# Antibody Fv substitutions against an Rgg-family regulator

The target was the HTH-type transcriptional regulator Rgg C-terminal domain-containing protein from an unclassified Streptococcus.

Target sequence: MIKDHFYSENEAYHRTVYLYAKGEFLYRKGEKEIGLEKMEQAIQVLSILDCKDSANYYKQGLQELINKS

Starting Fv, numbered sequentially along each chain: VH: QVQLVQSGAEVKKPGSSVKVSCKASGGSLSNYAVSWVRQAPGQGLEWMGRILPPIGLTNYAQKFQGRVTITADESTSTAYMELSSLRSEDTAVYYCASNTSLNRIFSLAFTIWGQGTMVTVSS VL: DIQMTQSPSSLSASVGDRVTITCRASQGINKYLAWYQQKPGKAPKLLIYDASKLQTGVPSRFSGSGSGTDFTFTISSLQPEDIATYYCQQQYSKRFTFGGGTKVEIK

Computed backbone of the complex, before any changes:
Amino acid sequence: MIKDHFYSENEAYHRTVYLYAKGEFLYRKGEKEIGLEKMEQAIQVLSILDCKDSANYYKQGLQELINKS
Amino acid sequence: QVQLVQSGAEVKKPGSSVKVSCKASGGSLSNYAVSWVRQAPGQGLEWMGRILPPIGLTNYAQKFQGRVTITADESTSTAYMELSSLRSEDTAVYYCASNTSLNRIFSLAFTIWGQGTMVTVSS
Amino acid sequence: DIQMTQSPSSLSASVGDRVTITCRASQGINKYLAWYQQKPGKAPKLLIYDASKLQTGVPSRFSGSGSGTDFTFTISSLQPEDIATYYCQQQYSKRFTFGGGTKVEIK
Repeated sequence: MIKDHFYSENEAYHRTVYLYAKGEFLYRKGEKEIGLEKMEQAIQVLSILDCKDSANYYKQGLQELINKS
Repeated sequence: QVQLVQSGAEVKKPGSSVKVSCKASGGSLSNYAVSWVRQAPGQGLEWMGRILPPIGLTNYAQKFQGRVTITADESTSTAYMELSSLRSEDTAVYYCASNTSLNRIFSLAFTIWGQGTMVTVSS
Repeated sequence: DIQMTQSPSSLSASVGDRVTITCRASQGINKYLAWYQQKPGKAPKLLIYDASKLQTGVPSRFSGSGSGTDFTFTISSLQPEDIATYYCQQQYSKRFTFGGGTKVEIK
């Protein structure tokens, strides 16, 4: 029977931060809808991983990015 | 609007396994965390676990660790929950649920739910 | 896992009464708590998220308060359509847990 997909906390965290960075890149490139989606997904994943301080940090960064545009 | 549509009712014998599907329509599964929640007749809600397709992460409730496997097929926007070594006490309605409001509300609360799948385990 | 103790397990009240349900967490969960309503034969419906925030489309007679370990859900004036079972759920840890539920009936 197939078991859990296990990732170390570091692997899950880094994949999530990468997802955010990819979203920010797309947003700045002009693909704003998809970019926002990825950044918001990353913030939610950080909240699930008990990385709520990091989630708040990226939430603030997302808000600043939207306000500057 | 995203809708979660689950597979039909199942009758299973003790010791077997069941696999319930949850198809997202009106959106992509890769954008949502999908959780599984069960409810035995006359009983409360019980969170079983989740999958996060964007990063390929799963988390399971301690009670179900080792018996439950949650997977997703992004090409069909379908999540699956498989429960093995079934017992009569696994008789329940199984729900999939998601936090699909990703706007500026960063909440993990389940805003959409599937219709439920009755799984009956009997000899 | 974080245990959620919900009380009472059931209650009866008259139309127009104020109804209060409590939920206590076995450890601090900040504001990461949701309240759901479930009517017989139907999937649960989200009412309150982040302890006190009303979901879109939910009547204002529903409210929530609290933080840390002690949380309260209130129906300011019970209506006949509010007959249901209500559940709290913590979303603080990666392993979510529900309270045991409170069945609300009309006298």

All structures and binding effects described here were predicted by computation, not measured.

## Heavy-chain G56D and light-chain Y32E

This pair left predicted affinity essentially unchanged, so the starting design remained the template. Light-chain Glu32 formed a salt bridge with target Lys52, where the tyrosine had packed against it, possibly an even trade. Heavy-chain Asp56, in CDR-H2, only grazed the target, much as the glycine had.

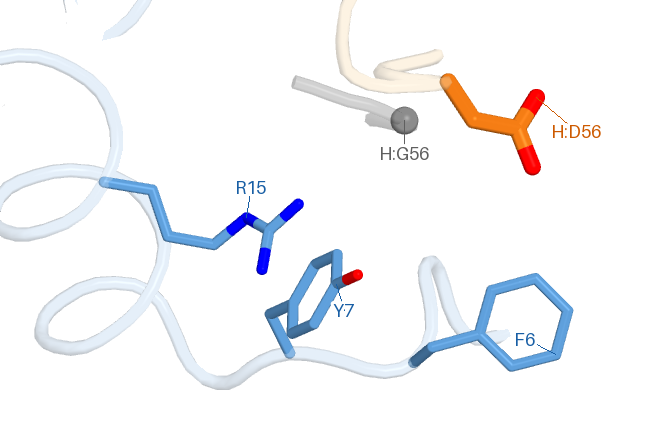
Heavy-chain G56D near target Phe6, Tyr7 and Arg15, with the old side chain gray, the new one orange and target residues blue. The close-ups each come from a single predicted structure, whose polar contacts are dashed; only those that persist from model to model count as bonds in the text.

## Heavy-chain L52G and R104G

These substitutions were expected to reduce affinity and were dropped. The mutant could not be placed reliably on the target. In the template, heavy-chain Leu52 packed against target Val45 and Ile48, while heavy-chain Arg104 only brushed target Glu40. Losing the leucine's hydrophobic contact was the likelier cause, although glycines can also loosen loops.

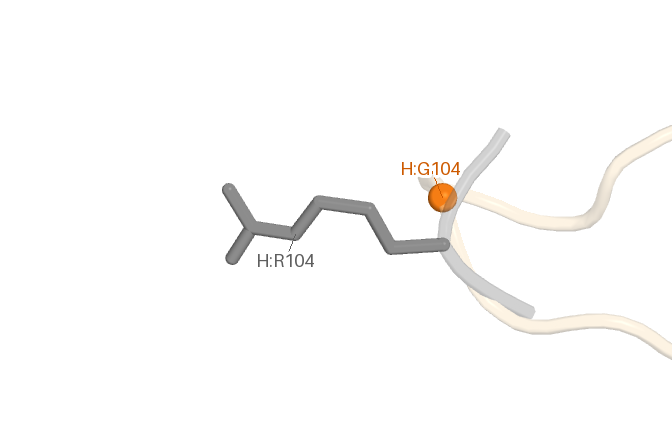
Heavy-chain R104G, overlaid on the template's pose, with no target residue close enough to draw.

## Heavy-chain P53L, G56D and S101T

Predicted affinity was higher for this mutant, which became the template. Heavy-chain Thr101, with its extra methyl group, packed against target Gln44, which the serine had only skimmed. Heavy-chain Asp56 lightly touched target Arg15, and position 53 made no lasting contact before or after.

Nearby, heavy-chain Leu52 took over target Leu49 from heavy-chain Leu57, while heavy-chain Pro54 and Ile55 gained packing on target Val45 and Ala12, respectively. CDR-H2 may have settled differently, but no single substitution could be credited.

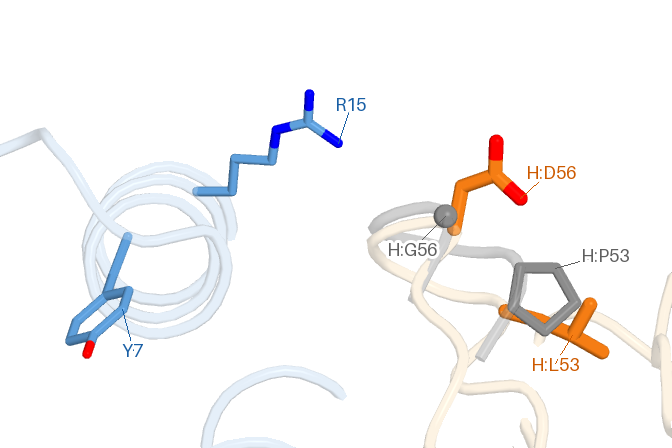
Heavy-chain G56D and P53L with target Tyr7 and Arg15.

## Heavy-chain L57Y and light-chain F96W

Together, these were expected to enhance affinity, and both were kept. Heavy-chain Leu57 had by now only glancing contact with target Ala12 and Leu49, whereas tyrosine packed against both and against target Tyr7. The larger ring probably filled this surface better. Light-chain Trp96 just reached target Ile48, where phenylalanine had made no steady contact.

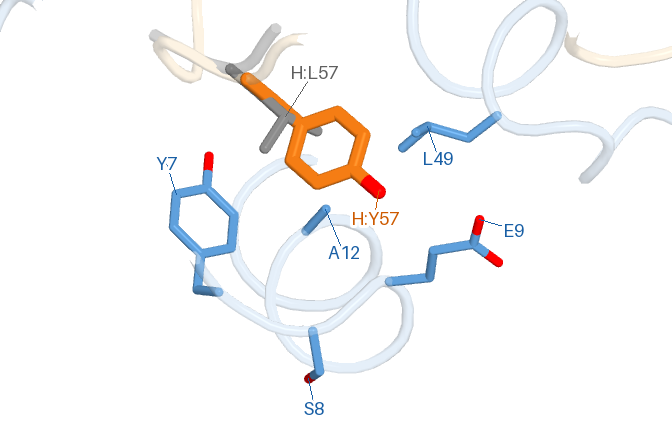
Heavy-chain L57Y among target Tyr7, Ser8, Glu9, Ala12 and Leu49.

## Heavy-chain I55L and D56Y, light-chain Y32W and Y92F

Predicted affinity was far lower with these substitutions, and the template stood. No dependable binding pose emerged. Heavy-chain Ile55 had packed against target Ala12, Arg15 and Val45 and made a backbone hydrogen bond to target Tyr7, while both light-chain tyrosines had engaged target Lys52. Altering both regions at once may have been too disruptive, but the responsible change was unclear.

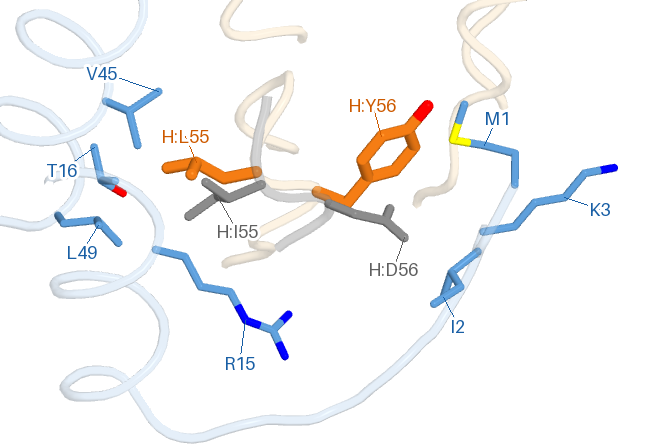
Heavy-chain I55L and D56Y, overlaid on the template's pose, near target residues including Lys3, Arg15, Thr16 and Val45.

## Heavy-chain Y57L and L108F, light-chain W96L

This combination was expected to hurt badly and was discarded. It too lacked a credible pose. It removed the heavy-chain Tyr57 ring, shrank light-chain residue 96 and enlarged heavy-chain Leu108, which had packed against target Ser47 and Ile48. Earlier designs had tolerated leucine at heavy-chain 57, so crowding by heavy-chain Phe108 or a gap left by light-chain Leu96 may have contributed.

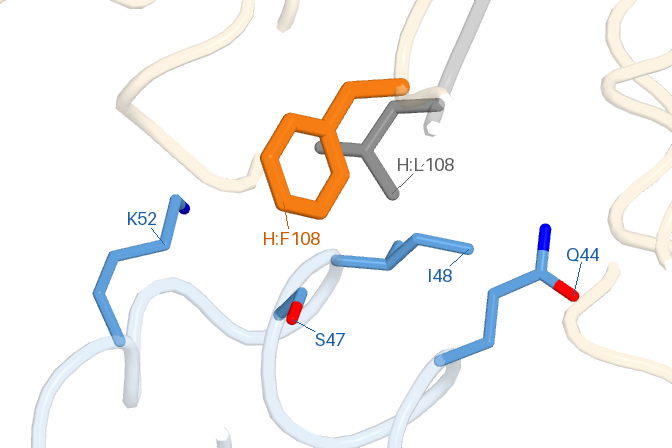
Heavy-chain L108F beside target Gln44, Ser47, Ile48 and Lys52.

## Heavy-chain Y32W and D56E

The pair lowered predicted affinity and was not kept. Heavy-chain Tyr32, in CDR-H1, had packed against target Gln44, but tryptophan found no stable contact. Heavy-chain Glu56 reached toward target Arg15 yet touched it only lightly, and heavy-chain Pro54 lost its packing on target Val45. The added bulk apparently cost contacts without supplying firm replacements.

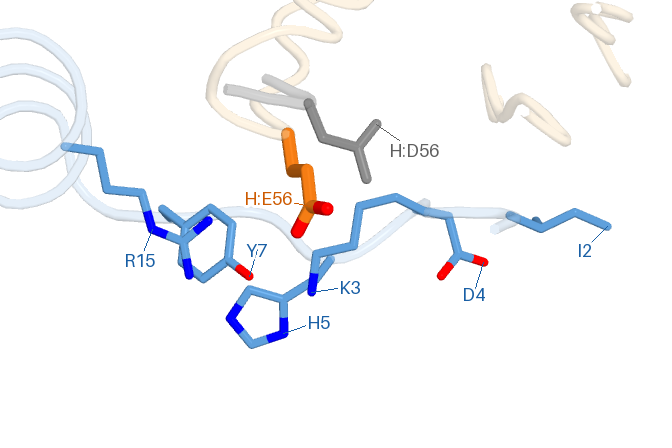
Heavy-chain D56E near target Ile2, Lys3, Asp4, His5, Tyr7 and Arg15.

## Heavy-chain A33F and I55V

These substitutions were expected to help, and the mutant became the template. Heavy-chain Ala33 had scarcely reached target Ile48, but phenylalanine packed across target Gln41, Gln44, Val45 and Ile48, suggesting that it filled unused space along this helix. Heavy-chain Val55 kept contact with target Arg15 and Val45 and gained Thr16, giving up Ala12 and the hydrogen bond to Tyr7.

Heavy-chain Asp56 also gained a salt bridge with target Lys3, while heavy-chain Tyr32 lost its packing on target Gln44.

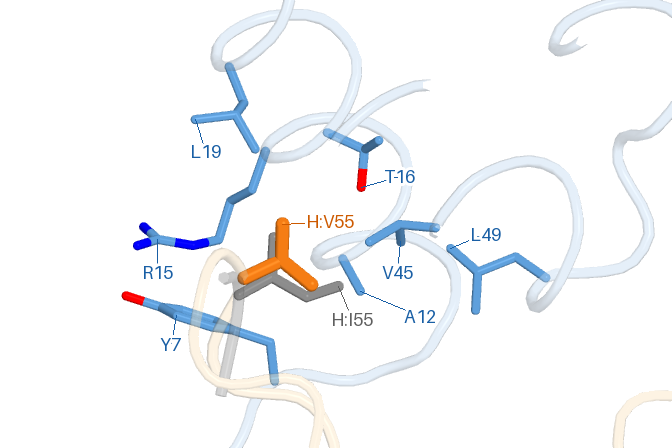
Heavy-chain I55V among target residues including Ala12, Arg15, Thr16 and Val45.

## Light-chain K31N and Y32E

Predicted affinity was about the same, and the template was retained. Light-chain residue 31 stayed clear of the target. Light-chain Glu32 again exchanged ring packing for a salt bridge with target Lys52. Charged groups must shed water in order to pair, which may explain why the bridge brought no evident gain.

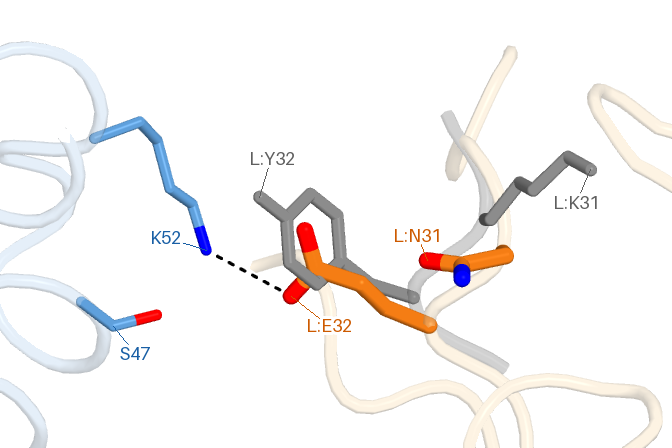
Light-chain Y32E and K31N with target Ser47 and Lys52.

## Heavy-chain R50E and light-chain Y92D

This mutant was expected to have reduced affinity and was set aside. Heavy-chain Arg50 had packed against target Ile48, which the shorter glutamate hardly reached. Light-chain Asp92 kept the backbone hydrogen bond to target Lys52 but lost the ring's packing and formed no salt bridge. Both original side chains probably contributed through their nonpolar surfaces.

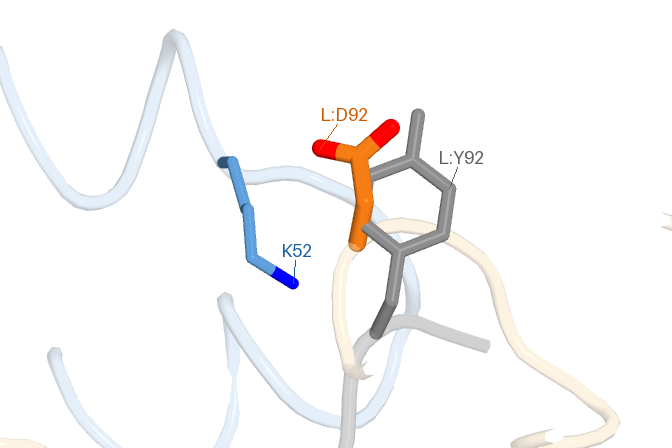
Light-chain Y92D beside target Lys52.

## Heavy-chain F33V and L102S

These changes were expected to hurt, and neither was carried forward. Heavy-chain Val33 retained target Ile48 but lost the ring's contacts with Gln41, Gln44 and Val45. In CDR-H3, heavy-chain Ser102 lost the leucine's packing on target Glu37. Both smaller residues covered less of the helix, a plausible reason for the decline.

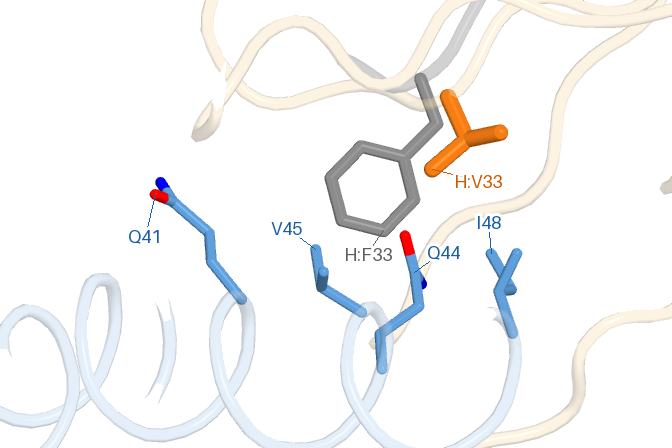
Heavy-chain F33V with target Gln41, Gln44, Val45 and Ile48.

## Heavy-chain P54E and V55E

Predicted affinity fell sharply, leaving the template in place. The model could not settle on a pose. Heavy-chain Pro54 had packed against target Gln41, and heavy-chain Val55 against target Arg15, Thr16 and Val45. Despite the nearby arginine, burying negative charge on this partly hydrophobic surface was probably costly, and removing proline may have loosened the loop.

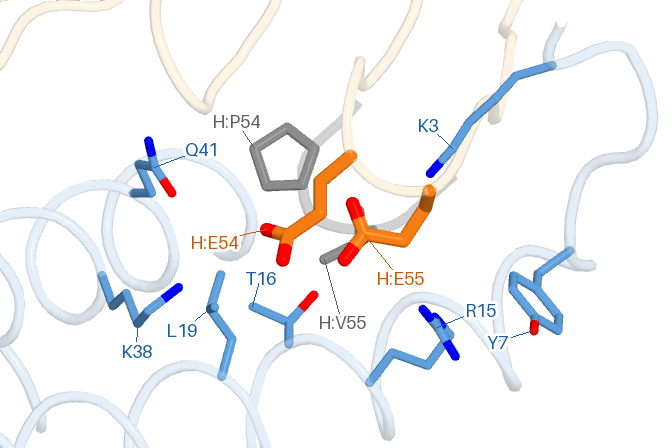
Heavy-chain V55E and P54E, overlaid on the template's pose, near target residues including Arg15, Thr16, Leu19 and Gln41.

## Heavy-chain T58Y and F106N

The substitutions were expected to reduce affinity and were not adopted. Heavy-chain residue 58 packed against target Phe6 as either threonine or tyrosine. Heavy-chain Phe106 had rested on target Glu40, Ile43, Lys59 and Leu62, whereas asparagine made only faint contacts there. Loss of the ring was therefore the more likely explanation.

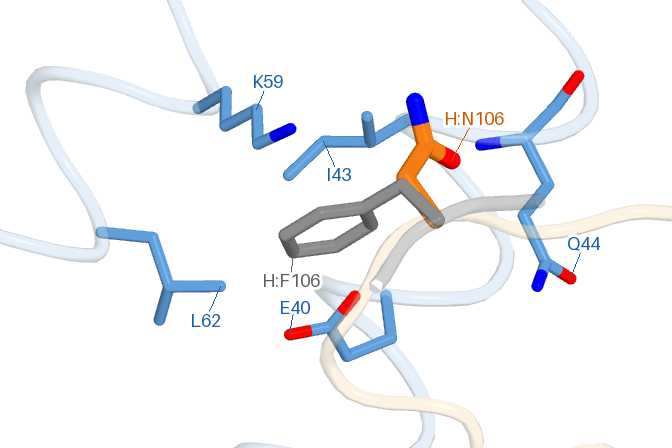
Heavy-chain F106N among target Glu40, Ile43, Gln44, Lys59 and Leu62.

## Heavy-chain Y32R and R104Y, light-chain Y32E and K53S

This set was expected to enhance affinity and became the template. Heavy-chain Tyr104 gave up the arginine's salt bridge with target Glu40 for a backbone hydrogen bond to it and packing on target Leu36. Heavy-chain Phe106 gained backbone hydrogen bonds to target Glu40 and Gln44.

Heavy-chain Arg32 grazed target Gln41, light-chain Ser53 stayed out of contact, and light-chain Glu32 paired with target Lys52. Because light-chain Y32E had appeared in two neutral mutants, a better-seated CDR-H3 was a plausible, unproven source of the gain.

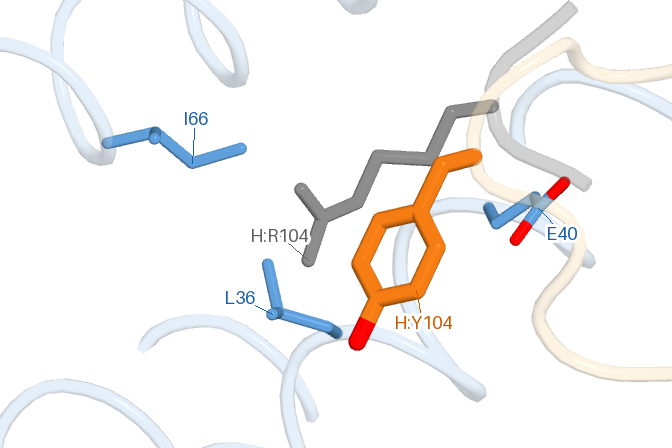
Heavy-chain R104Y with target Leu36, Glu40 and Ile66.

## Heavy-chain L29I and I105S

Predicted affinity was higher with this pair, and both were kept. Heavy-chain residue 29 remained off the target, and heavy-chain residue 105 only brushed target Glu40 in either form. Some contacts even disappeared, including heavy-chain Tyr104 packing on target Leu36 and the hydrogen bond from heavy-chain Phe106 to target Glu40. The contacts did not explain the improvement.

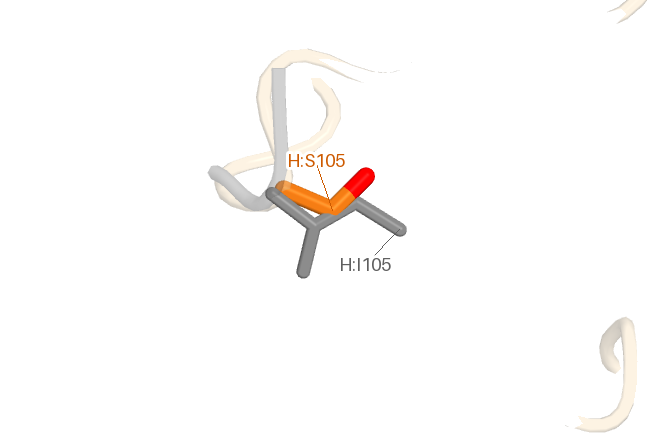
Heavy-chain I105S, with no target residue close enough to draw.

## The resulting design

That mutant was the best overall, with a confidently modelled interface and far higher predicted affinity than the starting Fv. It carried heavy-chain L29I, Y32R, A33F, P53L, I55V, G56D, L57Y, S101T, R104Y and I105S, and light-chain Y32E, K53S and F96W.

Final sequence: VH: QVQLVQSGAEVKKPGSSVKVSCKASGGSISNRFVSWVRQAPGQGLEWMGRILLPVDYTNYAQKFQGRVTITADESTSTAYMELSSLRSEDTAVYYCASNTTLNYSFSLAFTIWGQGTMVTVSS VL: DIQMTQSPSSLSASVGDRVTITCRASQGINKELAWYQQKPGKAPKLLIYDASSLQTGVPSRFSGSGSGTDFTFTISSLQPEDIATYYCQQQYSKRWTFGGGTKVEIK

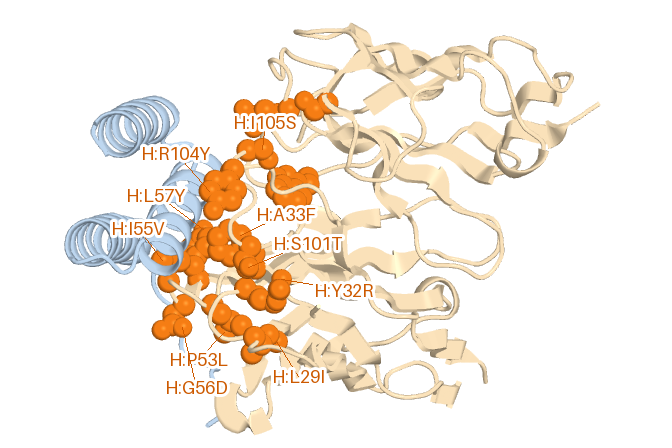
The final complex, with the target pale blue, the binder pale orange and side chains that differ from the start as orange spheres.

## What the predictions favored against this target

The predictions favored close nonpolar packing along the target helix from Glu33 to Leu49. On the heavy chain, this meant an aromatic ring at 33, leucines at 52, 102 and 108, and the long Arg50 side chain against target Ile48. Heavy-chain Phe106 covered target Ile43, Lys59 and Leu62, while the CDR-H3 backbone hydrogen-bonded to target Glu40 and Gln44.

In CDR-H2, the favored designs had a β-branched hydrophobic residue at heavy-chain 55, tyrosine at 57 against target Ala12 and Leu49, and aspartate at 56, which ultimately paired with target Lys3 and Arg15. Heavy-chain framework residues 71 to 74 also engaged the target's N-terminus. On the light chain, Tyr92 packed against target Lys52, and position 32 accepted tyrosine or glutamate.

Since substitutions were always combined, these individual preferences remained inferences. The predictions argued against shrinking the main packing residues, placing acids at heavy-chain 50, 54 and 55 or light-chain 92, and adding bulk at an already filled site such as heavy-chain 108.